Client: The target is the archaeal sulfur reduction protein DsrE: MTKKIIVIVTQPPYGKEEAYGAIPLASAQTAVDNEAEVIFVSGGVHSVVKGQQTGYGSPAVWKKDVPSIENEIKEHLDIVNFYVVDSYLKKRGISDNEIIEGVKKITLSNLTDKILESDVTLVF
The starting antibody Fv, numbered sequentially along the heavy (HC) and light (LC) chains, is: VH: EVQLQESGPSLVKPSQTLSLTCSVTGDSDTHGALSWIRKFPGNKLEYMGYILSSGITGYHPSLKSRISITRDTSKNQYYLQLNSVTTEDTATYYCARVQLKYWGQGTSVTVSS VL: DIVLTQSPATLSVTPGDSVSLSCRASQSVDDYLHWYQQKSHESPRLLIKYASTLVSGIPSRFSGSGSGTDFTLSINSVETEDFGMYFCQQSKRKILTFGGGTKLEIK

Folding the sequences together gives this model.
């Protein structure tokens, strides 16, 4: 039986592991025949901005093998659907042309519908 | 500038294993899964499966028991194995990348006695 | 699996005509619907991504529309190089699927 998994990312990628964990978790769900979506809200919307330098503080020295959040999203676009809530982008002054191609804007109402329709919702 | 090239045998006997290689050359900035797609006689396209840079794979359910996709990152090569082939596996096989924007030229494989 | 049904199977036109090709999905794919062209002896070529976004380098006579289950590829003033197969493909669900194709041929 296929389960629908929603992974909500609330934290910015700057020196935080939450965004880096969310995408592999979502990808792992598709490997076990579940469906997974990743939705960026609140501070998490910074993960979908093009050209982001996201590291873990002094990340190149400490976590040199960790790919950028932008590269993680691009790697998984064929497998995992990515969404960002529009109102949080607007609150942070992030324009549409700054968003990674393939990430789709949704409303808070759309997010609510997705949560209500999901089998599991995880928050990072 | 990214180029993909499929290679392997053009004729395979029933019950044998089909083994194909996808060689990737050009700039290495591309992201996304490396995918295998085949086109049957009659122009039907089938997405067979993918492999990520992490090594995670996903396969079409009808092929899951007999398909294997692997890679050698030092050679920038990707491999398709399809076990126990039948004449119904006769097709042109493609590798593709970056949300299926970049495709190889395709390699025609006939499964016949 | 999401089944994509393309119609018509064959469309015969004269260069200069404008045409529309249909793709219907068995369940909503939102806007995760993409269009490809494949000419004889060539690999598929991505034309439109995400229902309506024209890929860089593709002529502006190509356009896409639709969302959910009903999608259309439009070609304004068909040129002789446009003849060939056209496929839709969905990426809403992890195992990507293609439509059966529409053959665009000269009348």
């Amino acid at each position: 039986m296929t389960k629908k998994i929603i992974v909500i990312v609330t934290q910015p990628p700057y020196g935080k592991e939450e965004a880096y964990g969310a995408i592999p978790l979502a990808s792992a769900q598709t490997a076990v025949d579940n469906e997974a979506e990743v939705i960026f809200v609140s501070g998490g919307v910074h993960s979908v901005v093009k050209g982001q330098q996201t590291g873990y503080g002094s990340p190149a020295v400490w976590k040199k093998d960790v790919p950028s959040i932008e590269n993680e999203i691009k790697e998984h676009l064929d497998i995992v659907n990515f969404y960002v809530v529009d109102s949080y982008l607007k609150k942070r002054g992030i324009s549409d042309n700054e968003i990674i191609e393939g990430v789709k804007k949704i409303t808070l109402s759309n997010l609510t519908d997705k949560i209500l329709e999901s089998d599991v919702t995880l928050v990072f | 500038e990214v180029q993909l090239q499929e290679s392997g045998p053009s004729l395979v006997k029933p019950s044998q294993t089909l083994s194909l290689t996808c060689s990737v050359t050009g700039d290495s900035d591309t992201h996304g899964a490396l995918s295998w797609i085949r086109k049957f006689p009659g122009n039907k396209l089938e997405y067979m499966g993918y492999i990520l840079s992490s090594g995670i794979t996903g396969y079409h359910p009808s092929l899951k028991s007999r398909i294997s996709i692997t890679r050698d990152t030092s050679k920038n090569q990707y491999y398709l194995q399809l076990n126990s082939v039948t004449t119904e596996d006769t097709a042109t096989y493609y590798c593709a990348r970056v949300q299926l924007k970049y495709w190889g030229q395709g390699t025609s494989v006939t499964v016949s006695s | 699996d999401i089944v994509l049904t393309q119609s018509p199977a064959t469309l015969s036109v004269t260069p200069g005509d404008s045409v529309s090709l249909s793709c219907r999905a068995s369940q909503s794919v939102d806007d995760y619907l993409h269009w490809y062209q494949q000419k004889s002896h060539e690999s598929p070529r991505l034309l439109i991504k995400y229902a309506s976004t024209l890929v860089s380098g593709i002529p502006s006579r190509f356009s896409g529309s639709g969302s959910g289950t009903d999608f259309t590829l439009s070609i304004n003033s068909v040129e002789t190089e446009d003849f060939g197969m056209y496929f839709c493909q969905q990426s809403k669900r992890k195992i990507l699927t293609f439509g059966g194709g529409t053959k665009l041929e000269i009348k």

Consultant: All structures here are computed, and every outcome comes from assessing those modelled interfaces rather than from measurement.

Client: What happens with HC Leu52Lys plus LC Tyr50Gln?

Consultant: In the starting design, the initial parent, HC Leu52 in CDR-H2 rests against target Ile79, and LC Tyr50 in CDR-L2 lies along target Lys104. The variant ranks far worse. It has no reliable docked position, so new contacts cannot be read. Losing nonpolar surface at both sites is a plausible cause, though either substitution could be responsible.

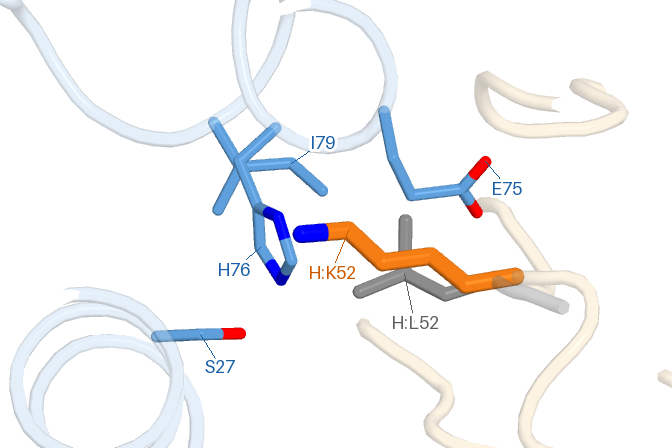
HC Leu52Lys is overlaid on the parent's pose near target Glu75, His76 and Ile79, with the old side chain gray, the new one orange and target residues blue. Throughout, dashed lines are the polar contacts of just the one model drawn; only those that persist from model to model count as bonds in the text.

Client: How about LC Tyr50Gly with LC Arg93Ser?

Consultant: LC Tyr50 leans on target Lys104, while LC Arg93 in CDR-L3 only grazes target Glu35. Predicted affinity is much lower, and the model cannot place the antibody with confidence. Removing an aromatic ring and a positive charge may both hurt, but their effects are inseparable here.

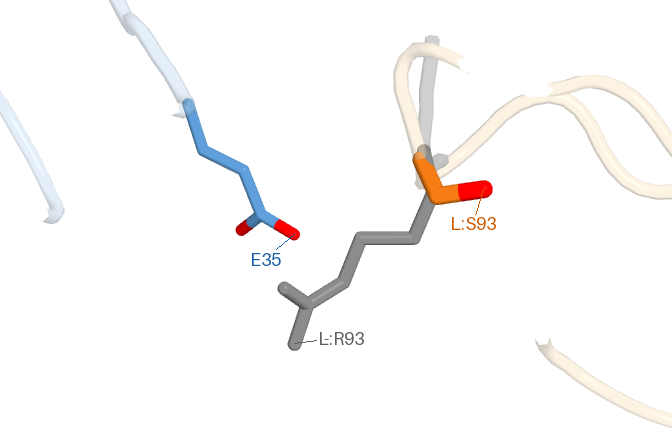
LC Arg93Ser is overlaid on the parent's pose beside target Glu35.

Client: What do HC Ile56Thr and LC Asp30Glu do?

Consultant: HC Ile56 in CDR-H2 just brushes target Ser27, and LC Asp30 in CDR-L1 has no lasting contact. This variant ranks better and becomes the parent. HC Thr56 makes no stable contact, while LC Glu30 hydrogen-bonds to target Tyr83 and forms a salt bridge with target Lys114, despite sitting near the like-charged target Glu37. Glutamate's extra methylene probably supplies the reach, although a contribution from the threonine cannot be excluded.

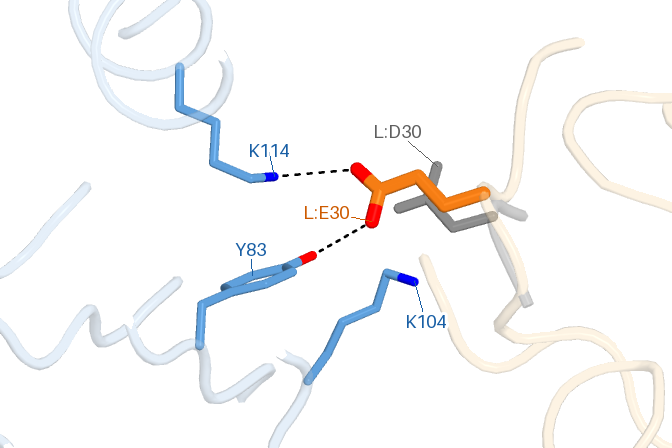
LC Asp30Glu is shown with target Tyr83, Lys104 and Lys114.

Client: And HC Gly32Pro together with HC Ser53Asn?

Consultant: Both original residues hydrogen-bond to Glu75 on a target helix: HC Gly32 in CDR-H1 through a backbone bond, and HC Ser53 in CDR-H2 through backbone and side-chain bonds. The pair comes out far behind in the prediction, with no trustworthy binding mode. Proline lacks a backbone NH and asparagine is bulkier than serine, so either might disrupt this grip on the carboxylate.

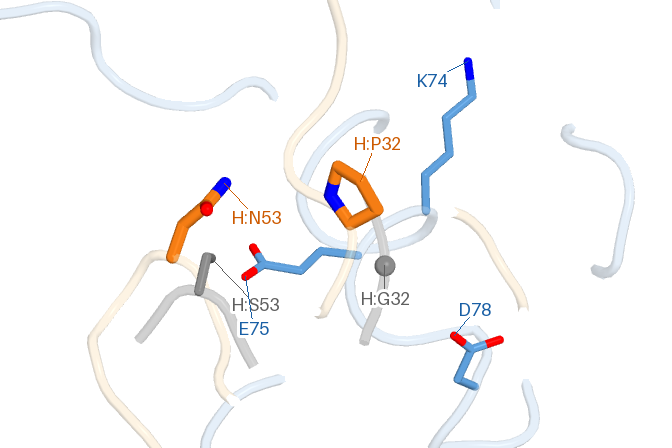
HC Gly32Pro and HC Ser53Asn are shown with target Lys74, Glu75 and Asp78.

Client: What does LC Tyr32Phe change?

Consultant: LC Tyr32 in CDR-L1 sits against Asn81, Tyr83 and Lys104 on the target's strands. Predicted affinity is higher, so the substitution is carried forward. Phenylalanine keeps the same neighbors, and framework residue LC Lys49 now presses against target Glu101. The hydroxyl may have cost more to bury than it returned, though the contacts alone do not establish that.

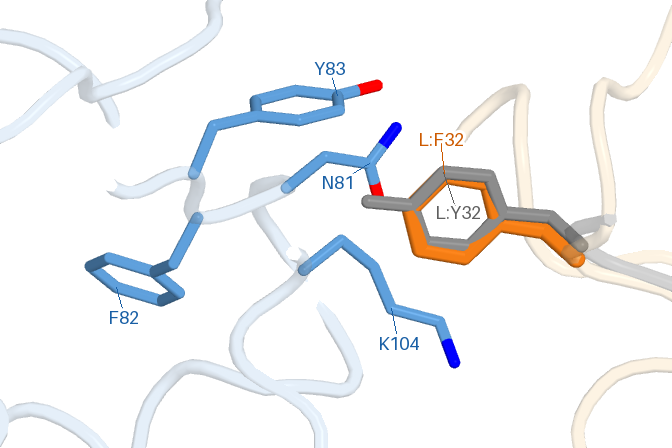
LC Tyr32Phe is shown with target Asn81, Phe82, Tyr83 and Lys104.

Client: Where does HC Gly32His with LC Arg93Lys land?

Consultant: HC Gly32 has its backbone bond to target Glu75, and in this parent LC Arg93 forms a salt bridge with target Glu35. The variant ranks much lower. LC Lys93 keeps the bridge, but HC His32 loses the bond and the antibody shifts. LC Lys92 also loses a hydrogen bond to target Tyr83, and LC Lys94 leaves target Asp78 and Ile79. Crowding at the former glycine is a reasonable suspect, but neither substitution is isolated.

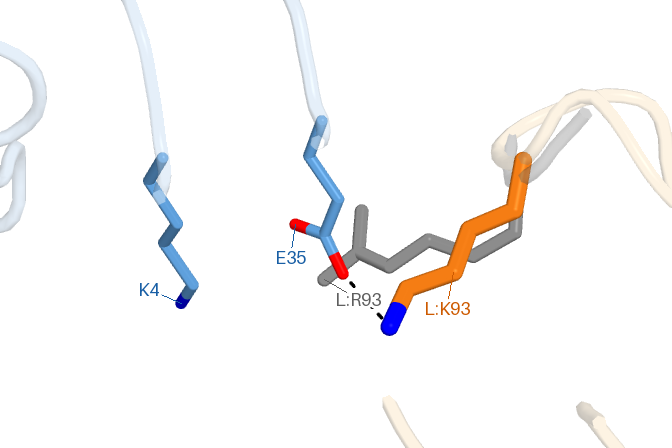
LC Arg93Lys is shown with target Lys4 and Glu35.

Client: How does LC Glu30Trp fare?

Consultant: LC Glu30 touches and hydrogen-bonds to target Tyr83 and pairs with target Lys114. Tryptophan ranks far worse. Its ring lies against target Asn110 and Lys114, but the glutamate's polar bonds disappear, as does the bond from LC Lys92 to target Tyr83. LC Tyr50 gains a hydrogen bond to the backbone of target Gly102, and LC Lys92 a bridge to target Glu35. These gains apparently cannot replace the carboxylate.

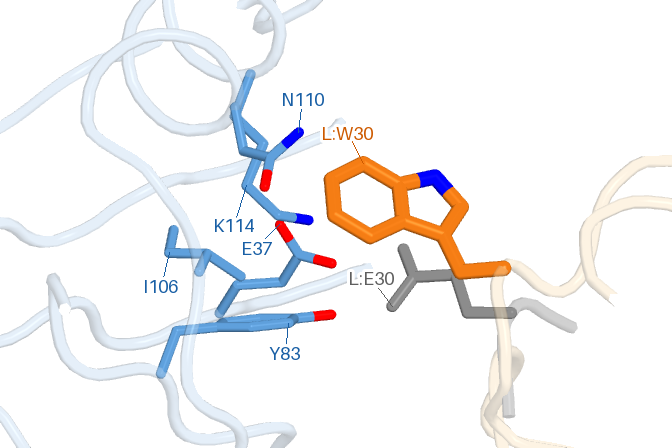
LC Glu30Trp is shown with target Tyr83, Asn110 and Lys114.

Client: What about LC Phe32Lys?

Consultant: LC Phe32 covers target Asn81, Tyr83 and Lys104. The prediction is about level, and the parent stays. The lysine touches only target Asn81. Elsewhere, LC Leu96 meets target Asp78 while LC Lys94 loses target Asp78 and Ile79. A ring therefore seems optional here, and the contacts do not explain why losing it costs so little.

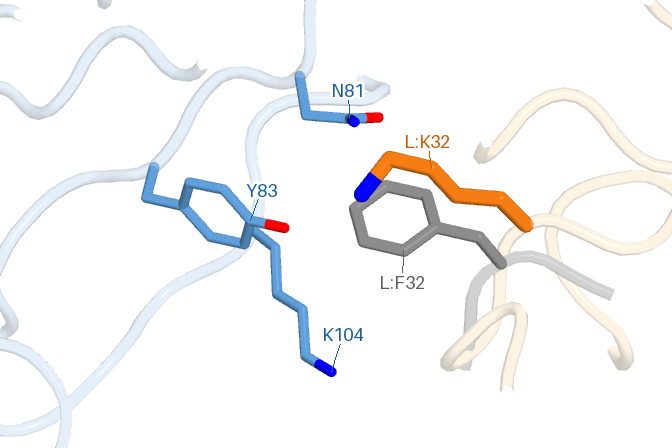
LC Phe32Lys is shown with target Asn81, Tyr83 and Lys104.

Client: What is the result of LC Glu30Gln?

Consultant: The parent's glutamate links target Tyr83 and Lys114. Predicted affinity falls sharply. Glutamine still hydrogen-bonds to target Tyr83 but cannot make the salt bridge, and LC Lys92 again trades target Tyr83 for Glu35. Since the two side chains are almost the same size, the negative charge is probably what matters. It may also help position LC Lys92 beside the like-charged target Lys114.

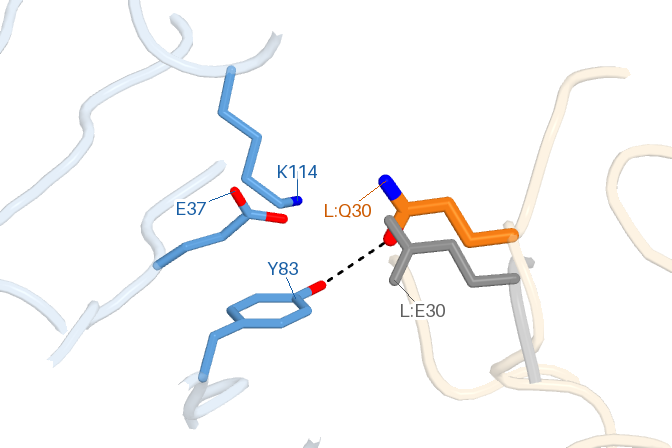
LC Glu30Gln is shown with target Glu37, Tyr83 and Lys114.

Client: And HC His31Tyr combined with LC Ser91Val?

Consultant: HC His31 in CDR-H1 hydrogen-bonds to target Asn71, and LC Ser91 in CDR-L3 makes glancing contact with target Asn81. The variant ranks about the same and is not kept. HC Tyr31 rests on target Lys74 instead, and LC Val91 gains a backbone hydrogen bond with target Asn81. LC Lys49 loses its close packing with target Glu101, and LC Lys94 with target Asp78 and Ile79. Gains and losses may simply cancel.

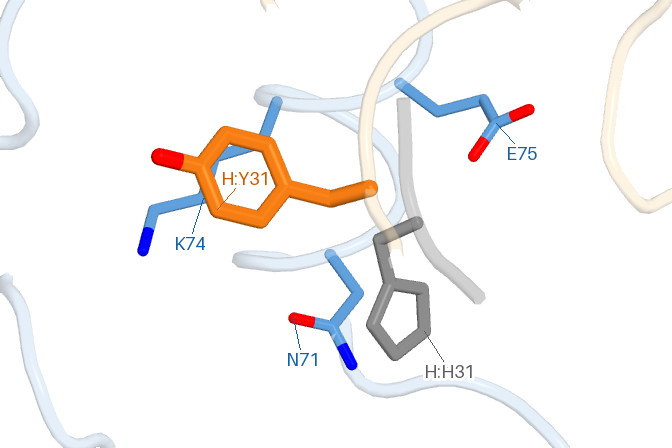
HC His31Tyr is shown with target Asn71, Lys74 and Glu75.

Client: What follows from LC Arg93Leu?

Consultant: LC Arg93 lies along target Glu35 and pairs with its charge. Leucine comes out far behind in the prediction. It still touches that glutamate, but the salt bridge is gone, the antibody moves, and LC Lys92 lets go of target Tyr83. Nonpolar contact alone appears insufficient at this acidic spot.

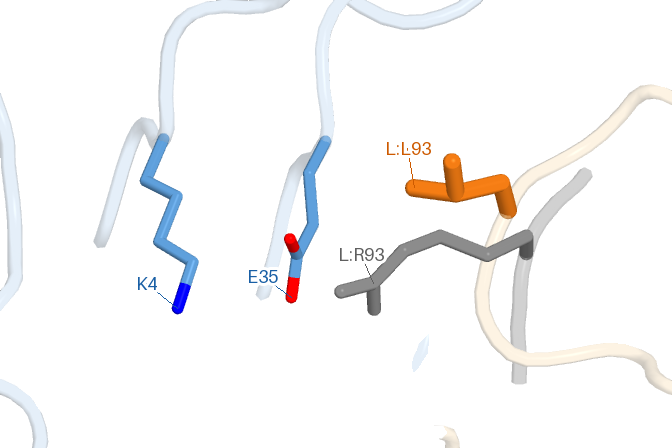
LC Arg93Leu is shown with target Lys4 and Glu35.

Client: And LC Arg93Glu?

Consultant: This replaces the same salt-bridge partner of target Glu35. The variant ranks far lower, and its placement on the target is uncertain. An attraction presumably turns into repulsion between carboxylates. Together with the leucine result, this suggests the position needs positive charge.

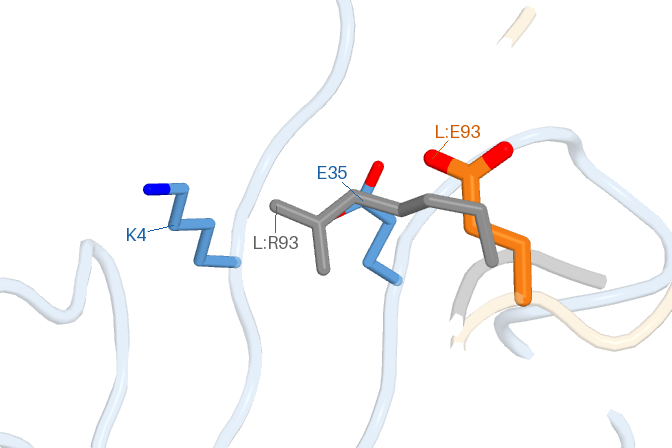
LC Arg93Glu is overlaid on the parent's pose near target Lys4 and Glu35.

Client: How do LC Phe32Tyr and LC Lys92Leu perform together?

Consultant: LC Phe32 contacts target Asn81, Tyr83 and Lys104. LC Lys92 in CDR-L3 has a salt bridge to target Glu37, a hydrogen bond to target Tyr83 and a backbone bond with target Asn81, and lies near target Lys114. The variant ranks worse. The tyrosine keeps the ring contacts and adds a hydrogen bond to target Tyr83, while leucine retains only the backbone bond. The lost bridge may contribute, but tyrosine already trailed phenylalanine, so the leucine cannot be singled out.

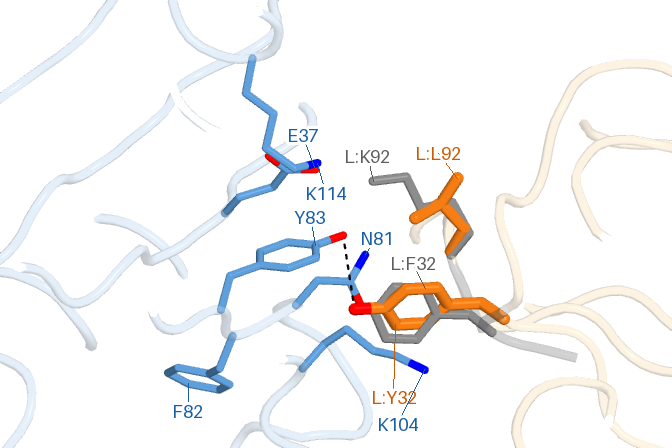
LC Phe32Tyr and LC Lys92Leu are shown with target Glu37, Asn81, Tyr83 and Lys104.

Client: What does LC Phe32Glu give?

Consultant: The parent's ring sits on target Asn81, Tyr83 and Lys104. Predicted affinity is far lower, and no dependable complex emerges. Because lysine is tolerated, losing the ring is unlikely to be the whole reason. More probably, another negative charge fits poorly next to LC Glu30 and LC Asp31, even with target Lys104 nearby.

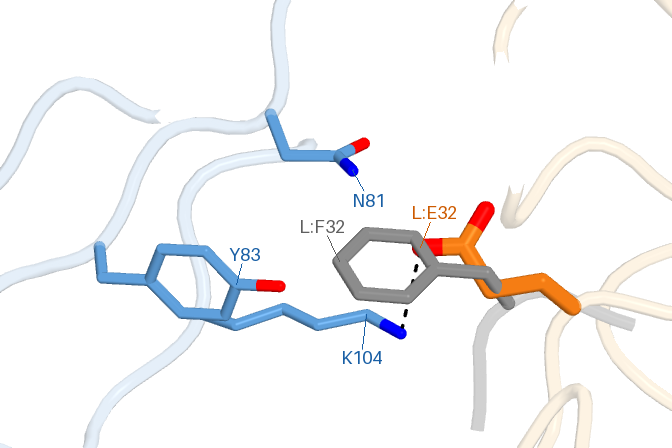
LC Phe32Glu is shown with target Asn81, Tyr83 and Lys104.

Client: What about LC Ile95Pro?

Consultant: LC Ile95 in CDR-L3 has no persistent contact with the target. The variant comes out ahead in the prediction and becomes the parent. Proline stays off the target too, but hydrogen bonds appear from LC Lys94 to target Thr30, HC Gln99 to target Asp78, and HC Lys64 to the backbone of target Ala31. LC Lys94 stops touching target Asp78. Proline restricts the backbone, so it may hold the loop in a shape that seats both chains better.

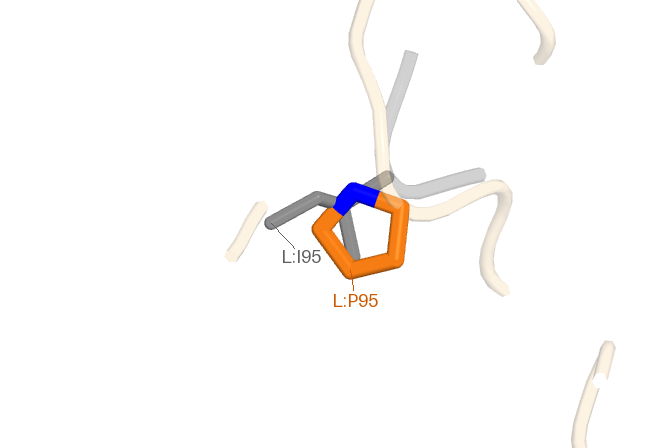
LC Ile95Pro is shown with no target residue close enough to draw.

Client: How does HC Ala33Leu with LC Lys92His compare?

Consultant: HC Ala33 in CDR-H1 scarcely reaches target Glu75, and LC Lys92 bonds to target Glu37 and Tyr83. The ranking is essentially unchanged, so the parent stays. HC Leu33 reaches target Ile79, LC His92 hydrogen-bonds to target Asn81, LC Arg93 takes over the bridge to target Glu37, and LC Tyr50 meets target Lys104. The newly gained bonds of HC Lys64 and HC Gln99 vanish, along with a bridge from LC Glu30 to target Lys104. This looks like an even exchange.

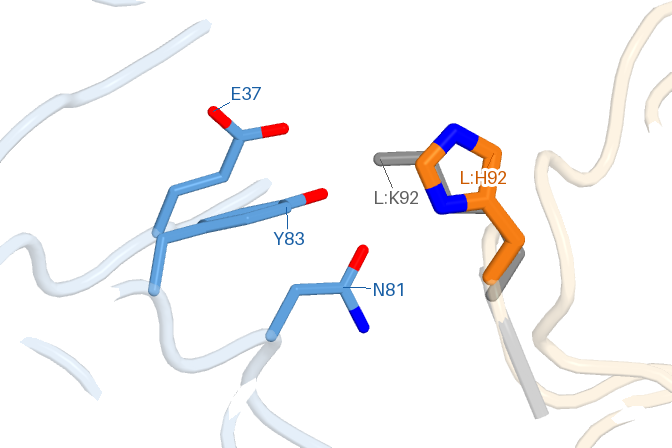
LC Lys92His is shown with target Glu37, Asn81 and Tyr83.

Client: Which design is best overall?

Consultant: The one carrying HC Ile56Thr, LC Asp30Glu, LC Tyr32Phe and LC Ile95Pro. It ranks far better than the start, with a confidently predicted interface.
Its sequence is: VH: EVQLQESGPSLVKPSQTLSLTCSVTGDSDTHGALSWIRKFPGNKLEYMGYILSSGTTGYHPSLKSRISITRDTSKNQYYLQLNSVTTEDTATYYCARVQLKYWGQGTSVTVSS VL: DIVLTQSPATLSVTPGDSVSLSCRASQSVEDFLHWYQQKSHESPRLLIKYASTLVSGIPSRFSGSGSGTDFTLSINSVETEDFGMYFCQQSKRKPLTFGGGTKLEIK

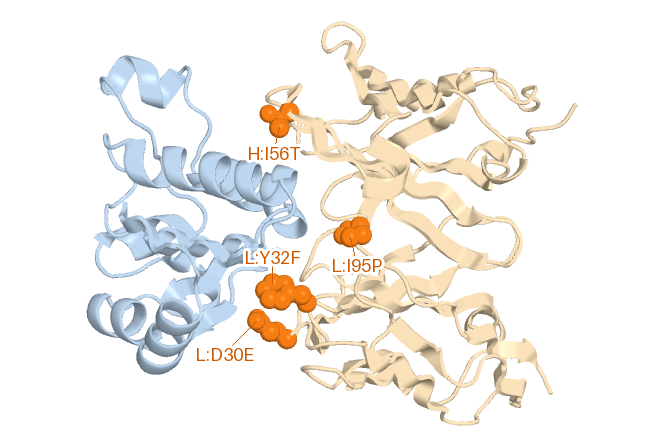
The final complex is shown with the target pale blue, the binder pale orange and the side chains that differ from the start as orange spheres.

Client: So what does this target want from a binder?

Consultant: The predictions favor matched charges on the light chain: glutamate at LC 30 for target Lys114, Lys104 and Tyr83, and a positive side chain, best supported as arginine, at LC 93 for target Glu35. Lysine at LC 92 serves target Glu37, though it seems replaceable when other contacts compensate. Phenylalanine suits LC 32 over target Asn81, Tyr83 and Lys104, with lysine about as good, and proline at LC 95 appears to help indirectly.

Paired substitutions give weaker evidence for keeping HC Gly32 and HC Ser53 at target Glu75, HC Leu52 against target Ile79, and LC Tyr50 near target Gly102 and Lys104. The clearest things to avoid are removing the charge at LC 30 or LC 93 and placing glutamate at LC 32 or LC 93.